# Designing a minibinder against the phosphohistidine phosphatase SixA

SixA from Pseudomonadota, the target: MILTIWRHGQAGWAASDRRRELTDRGTDDIGFACPQFHAACEARQLPPPDLILHSPWLRTTQTAGILASAFTHAQLRSHPALQPGSRPPQVDILLESLLSGQDCPRHLLLVSHQPLVSQLVERYLGEPGQVPVLSPGALATLELEAVGPGVGRLLFWAMPPEYETSI

Starting binder: SAERERIKAEIERLADEGWREFRRLKRENRGNPELYGLFSYIEDYYGDIRLLLANPNPDIAYLKRDFADFRAGLERLRREIAALAAAQ

The predicted pose of the binder on its target:
């Protein structure tokens, strides 16, 4: 399974954390990222995302919505394991369910928050330092054959503003 | 390059001063859920300033804008805390 871990775009303030929305820059970054990410997948002969899961918070919903508009064949759903305060073991359970299930996606895309997004990247790669701490709108794409620490392989990561892919 | 390093050093000093104040204000106001969006905002922008400062060649325009937004968040937090105290 291909796994992409994506931190929501830059967000403004609101009285409630759940209601914080993407800024214009956050929106523009994700919009620009879509063709860059598509090209990075094509260059590596990876399938496009076919399942997008996102935190139910507004900034992650908006980020996932922009991605879904670019990858129109992907199913789009919220999942509570991706919300603020969630920890990697909760995501492990989600991934195990998908890998063992009848509907295992070829390319799963997760939209979530710090610190979880960088914790997941480091967990599945098994060591820190392969990917910088994910800035707003940044992503990392991994290959996973199983769920657990150090069982994944880094394919690339990218960040605004240029979204040049790196390994 | 010398100007870039001066800007980075000044922003680092001021952001870290603001961060220390923020941590104190957050501790004192943890019981006020009306402030949680502002806490999250300030935390995100400070973290992003730290990422840009760790980059050997950061986009200075990005750094300046994130710093300005961080400072605006702190100013808003001070005003909201004062408003909550006045309403009690």
């Amino acid at each position: 399974m291909i796994l992409t871990i994506w931190r929501h775009g830059q967000a403004g303030w609101a009285a409630s954390d759940r209601r914080r929305e993407l800024t214009d820059r956050g929106t523009d970054d994700i919009g620009f990222a879509c063709p860059q990410f598509h090209a990075a997948c094509e260059a590596r002969q990876l399938p496009p995302p076919d399942l997008i899961l996102h935190s139910p918070w507004l900034r992650t919903t908006q980020t996932a919505g922009i991605l879904a508009s670019a990858f129109t064949h992907a199913q789009l759903r919220s999942h509570p394991a991706l919300q603020p305060g969630s920890r990697p073991p909760q995501v492990d359970i989600l991934l195990e369910s998908l890998l063992s299930g009848q509907d295992c996606p070829r390319h799963l895309l997760l939209v979530s928050h710090q610190p979880l997004v960088s914790q997941l990247v480091e967990r599945y790669l098994g060591e820190p330092g392969q990917v910088p701490v994910l800035s707003p709108g940044a992503l990392a794409t991994l290959e996973l054959e199983a769920v657990g620490p150090g069982v994944g392989r880094l394919l690339f990561w990218a960040m605004p503003p240029e979204y040049e892919t790196s390994i | 390059s010398a100007e870039r390093e001066r800007i980075k050093a000044e922003i680092e000093r001021l952001a870290d001063e603001g961060w220390r104040e923020f941590r104190r204000l957050k501790r004192e106001n943890r019981g006020n859920p009306e402030l949680y969006g502002l806490f999250s905002y300030i935390e995100d922008y400070y973290g992003d300033i730290r990422l840009l400062l760790a980059n050997p060649n950061p986009d200075i325009a990005y750094l300046k804008r994130d710093f300005a937004d961080f400072r605006a968040g702190l100013e808003r937090l001070r005003r909201e805390i004062a408003a909550l105290a006045a309403a009690q």

All structures and changes in binding described here are computed predictions, not measurements.

Trial 1. Swap in R65K and the binder is predicted to end up much stronger. R65, on binder helix 3, sits close to target R25, placing two positive charges together. Lysine is also positive but makes no steady target contact, so the gain probably comes from relieving that repulsion. This variant becomes the working design.

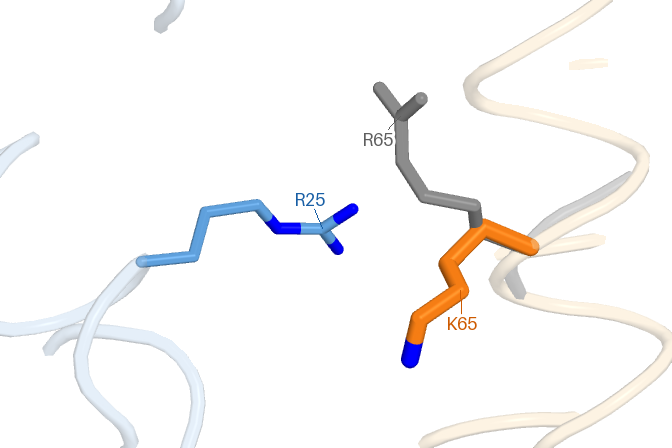
R65K near target R25, with the old side chain gray, the new one orange and target residues blue. These views use one predicted model apiece and draw its polar contacts as dashes; some don't hold up in repeat predictions, and the text doesn't count them.

Trial 2. The L38M/Y41L/Y45D variant is predicted to bind far more weakly than the working design and is dropped. Before these helix 2 swaps, L38 rests on target W13, Y41 covers target G12 and W13, and Y45 lies against target Q10 while hydrogen bonding to the backbone of A11. Afterward, the binder cannot be placed reliably. Losing two aromatic rings may be responsible, but no swap is isolated.

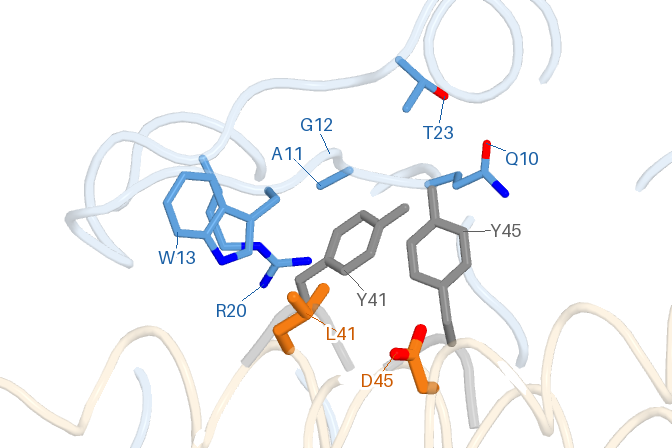
Y41L and Y45D beside target Q10, A11, G12 and W13.

Trial 3. Relative to the working design, Y45F/L51V/Y62F makes a much poorer predicted binder and is discarded. F45 still meets target Q10 but lacks the hydroxyl for bonding to A11. The shorter V51 keeps target V133 and loses S135, while F62 keeps target R25 and adds P161. The losses on helix 2 plausibly outweigh that addition.

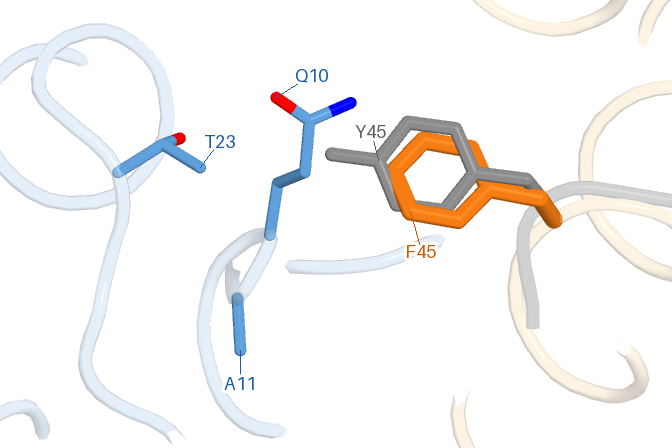
Y45F beside target Q10, A11 and T23.

Trial 4. Modelling P58A suggests better binding, and the swap joins the working design. Neither residue in this binder loop steadily touches the target, so the contacts offer no explanation. Removing proline's rigid ring may let the loop settle differently.

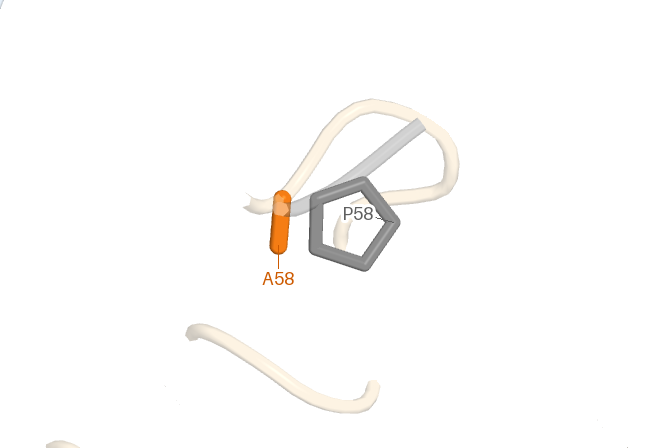
P58A, with no target residue near enough to draw.

Trial 5. Swap in Y45F/L51M/D66I/R76Q and the binder is expected to end up far weaker, so the working design stands. F45 loses the hydrogen bonds to target Q10 and A11, and M51 holds target V133 but not S135. On helix 3, the nonpolar I66 cannot replace aspartate's hydrogen bond to target Q10 or its salt bridge with R25. Q76 still leans on target W13. Any of these losses could contribute.

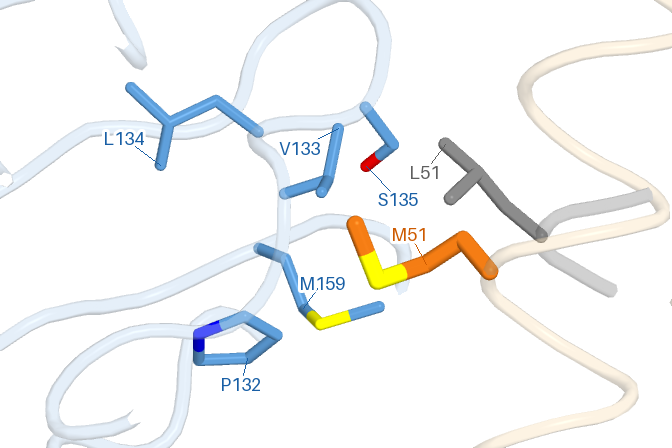
L51M beside target P132, V133, L134 and S135.

Trial 6. The L25A variant is a weaker predicted binder than the working design and is not kept. Binder position 25, on helix 1, has no steady target contact with either side chain. Elsewhere, Y45 loses its hydrogen bond to target Q10, hinting at an indirect shift within this particular design.

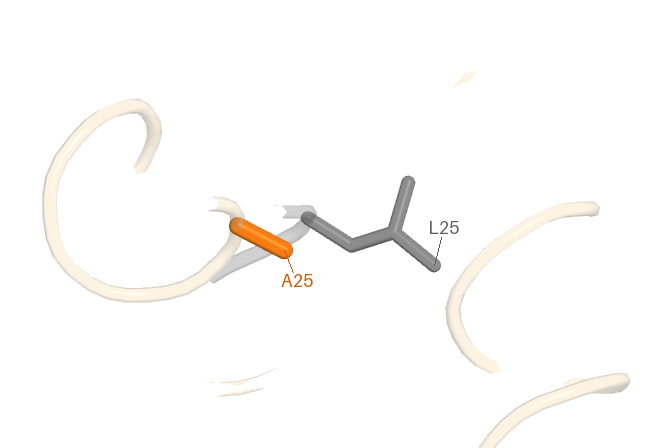
L25A, with no target residue within drawing range.

Trial 7. Relative to the working design, Y41W makes the binder much poorer in predicted binding and is set aside. Tryptophan keeps target W13 but loses G12, and binder Y45 loses its bond to the target A11 backbone. In this setting, the larger ring seems to unsettle the fit along the target loop.

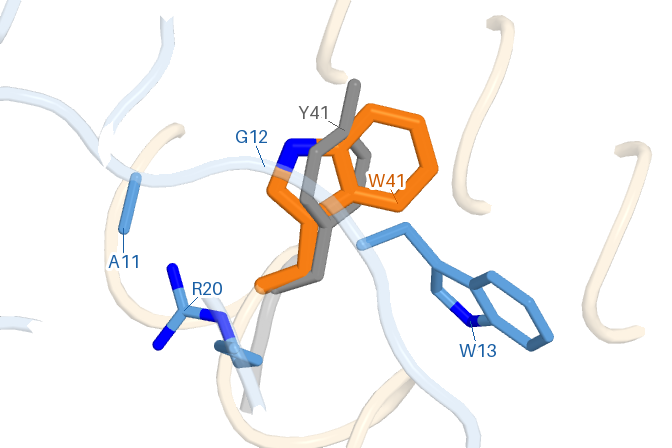
Y41W beside target A11, G12 and W13.

Trial 8. Predictions for L51I/N57Q/D59S/E80M suggest better binding, and all four swaps enter the working design. The branched I51 adds target L134 to V133 and S135. Two loop positions now reach the target, Q57 at W157 and S59 at P161, while position 80 on helix 3 stays out of contact. Binder N55 also gains target P132, and Y62 gains target D29 and P160, although S40 loses a hydrogen bond to target R20. Broader coverage of this largely nonpolar surface probably helps, but no single swap can be credited.

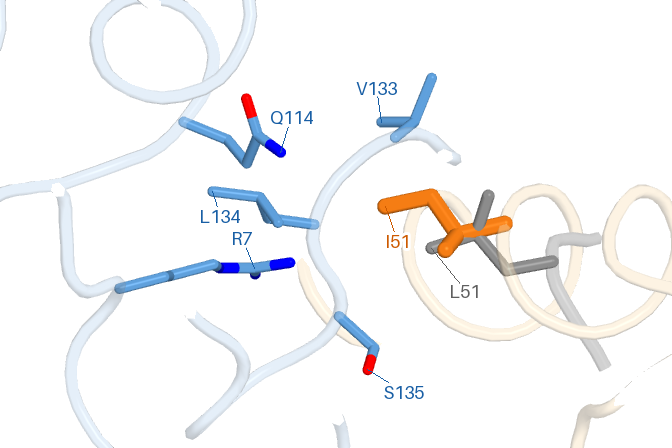
L51I beside target V133, L134 and S135.

Trial 9. Swap Y41W into this working design and the binder is predicted to bind about as before, so tyrosine stays. This time tryptophan preserves both target contacts, G12 and W13. Compared with trial 7, this suggests that tolerance for the larger ring depends on the rest of the binder.

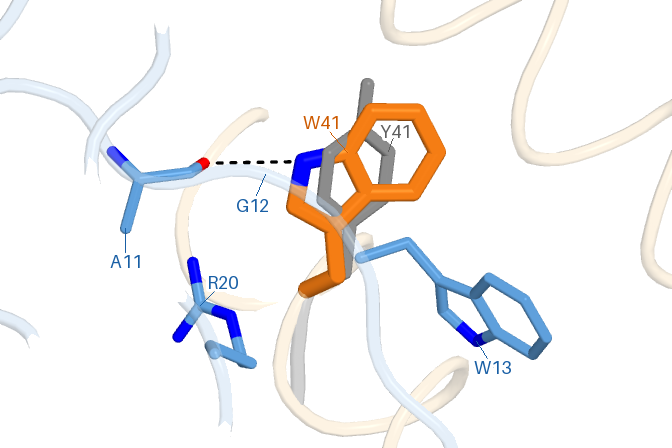
Y41W near target A11, G12, W13 and R20.

Trial 10. The S40I/K65E/F67H variant is a stronger predicted binder and becomes the working design. K65 only grazes target R25, whereas E65 forms a salt bridge with it. I40 lies against target D17 as serine does, and position 67 makes no steady target contact either way. The new charge pair is the likeliest contributor and agrees with trial 1, though it is not tested alone.

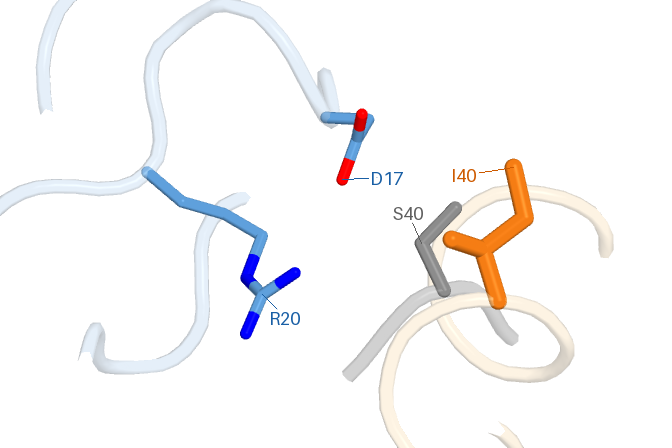
S40I beside target D17 and R20.

Trial 11. Relative to the working design, Y45L/N55K/A58I/S59N makes a far poorer predicted binder and is dropped. L45 gives up target Q10 and A11. In the binder loop, K55 keeps target M159 but loses P132, I58 loses a faint touch on M159, and N59 only brushes target P161. Binder I40 and I51 also lose target D17 and L134, respectively, so the fit appears to loosen across the interface.

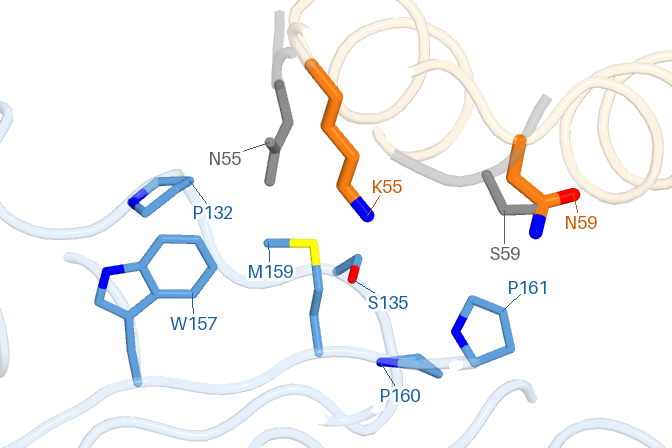
N55K and S59N near target P132, M159 and P161.

Trial 12. Modelling Y45A/G47E/Q57R/R76E suggests essentially unchanged binding, and the working design stays. A45 loses target Q10 and A11, E76 scarcely reaches target W13, and binder I51 loses target L134. Position 47 makes no steady contact. However, R57 keeps target W157 and adds a hydrogen bond to S166, while binder D69 gains one to target Q10. These bonds may offset the losses, so Y45 is not indispensable in every setting.

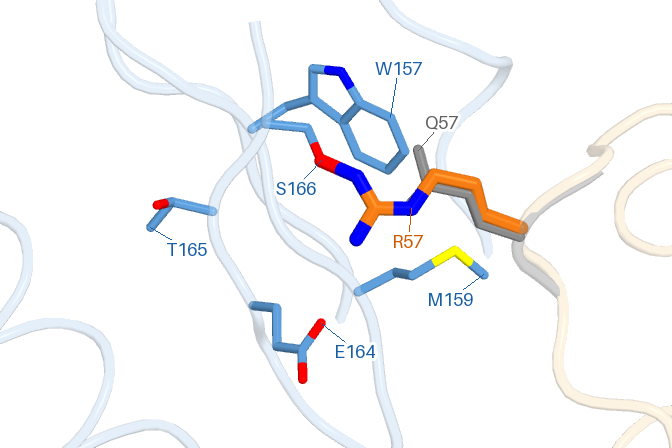
Q57R beside target W157 and S166.

Trial 13. Swap in D44E and predicted binding ends up much like that of the working design, which keeps aspartate. Both acids on helix 2 form a salt bridge with target R20. Glutamate also avoids sitting near the like charge of target D17, but that brings no evident benefit.

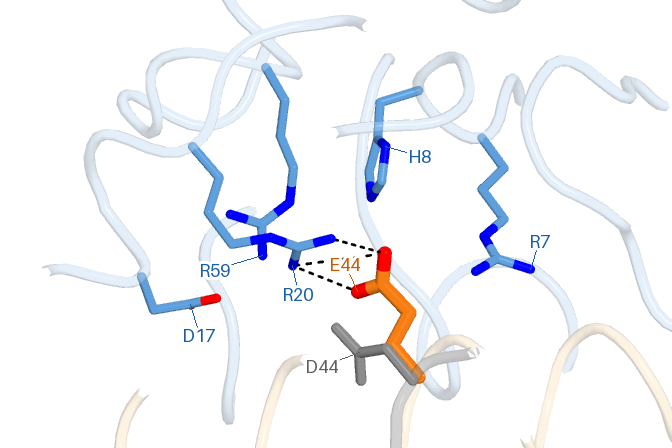
D44E among target R7, D17 and R20.

Trial 14. The L25A variant is now about equal to the working design in predicted binding and is not adopted. Again, neither side chain steadily contacts the target. No bond is lost elsewhere, which suggests that the cost in trial 6 depends on that earlier design.

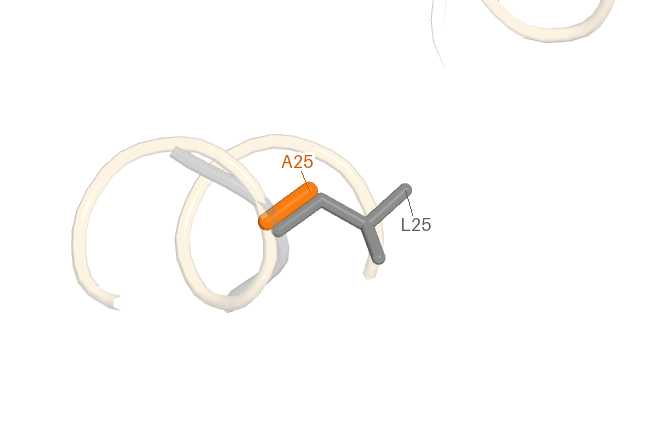
L25A, with no target residue close enough to show.

Trial 15. Relative to the working design, A61R makes an equivalent predicted binder and is left out. Alanine on helix 3 has no steady target contact, and arginine merely grazes target P161, probably too lightly to matter.

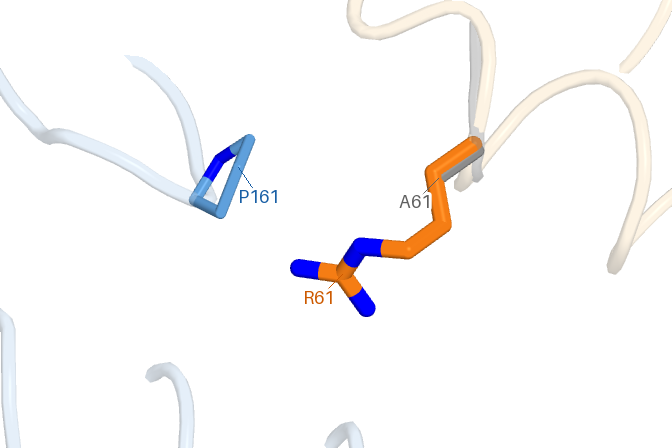
A61R near target P161.

Trial 16. Predictions for Y41Q/A58Y/S59Y/Y62W suggest far poorer binding, and the working design is retained. The swaps remove the ring covering target G12 and W13 and put bulky aromatics into the loop facing target M159 and P161. They also replace Y62, which lies against target R25, D29, P160 and P161 and hydrogen bonds to D29. No dependable bound arrangement emerges, so lost packing and crowding are both only possibilities.

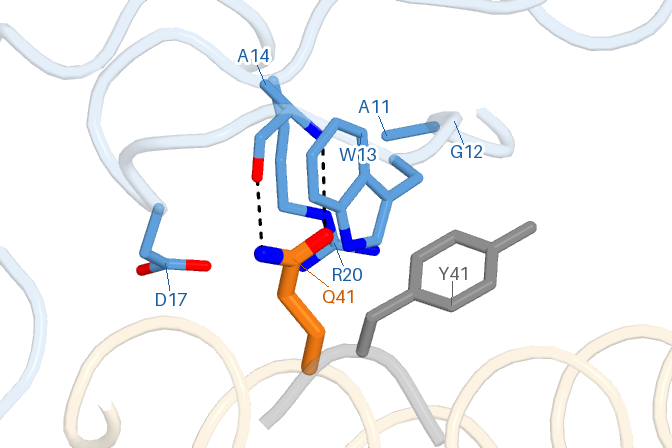
Y41Q beside target G12 and W13.

The best design overall is the one from trial 10, carrying S40I/L51I/N57Q/P58A/D59S/R65E/F67H/E80M. It is predicted to bind far better than the starting binder, with a confidently modelled interface.

Final binder: SAERERIKAEIERLADEGWREFRRLKRENRGNPELYGLFIYIEDYYGDIRILLANPQASIAYLKEDHADFRAGLERLRRMIAALAAAQ

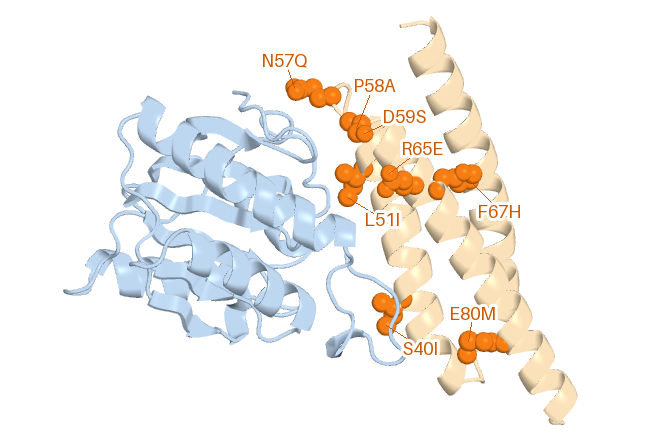
The final complex, with the target pale blue, the binder pale orange and side chains that differ from the start shown as orange spheres.

The predictions favor a binder that meets this target's arginines with acids: D48 for target R7, aspartate or glutamate at 44 for target R20, and E65 and D66 for target R25. Arginine at binder position 65 is best avoided.

Along target Q10 to W13, they favor an aromatic at binder position 41, most dependably tyrosine, with L38 and R76 also resting on target W13. Y45 and D66 supply hydrogen bonds here. Every variant replacing Y45 fares far worse except the one that gains hydrogen bonds elsewhere, although all carry other swaps too.

Across target P132 to P136 and W157 to P161, the favored design uses the branched, nonpolar I51, the modest polar side chains N55, Q57 and S59, and Y62, which also hydrogen bonds to target D29. Alanine is preferred to proline at binder position 58. The predictions discourage combining bulkier side chains at 58 and 59 with the loss of an interface tyrosine, and they caution that a swap tolerated in one design can be costly in another.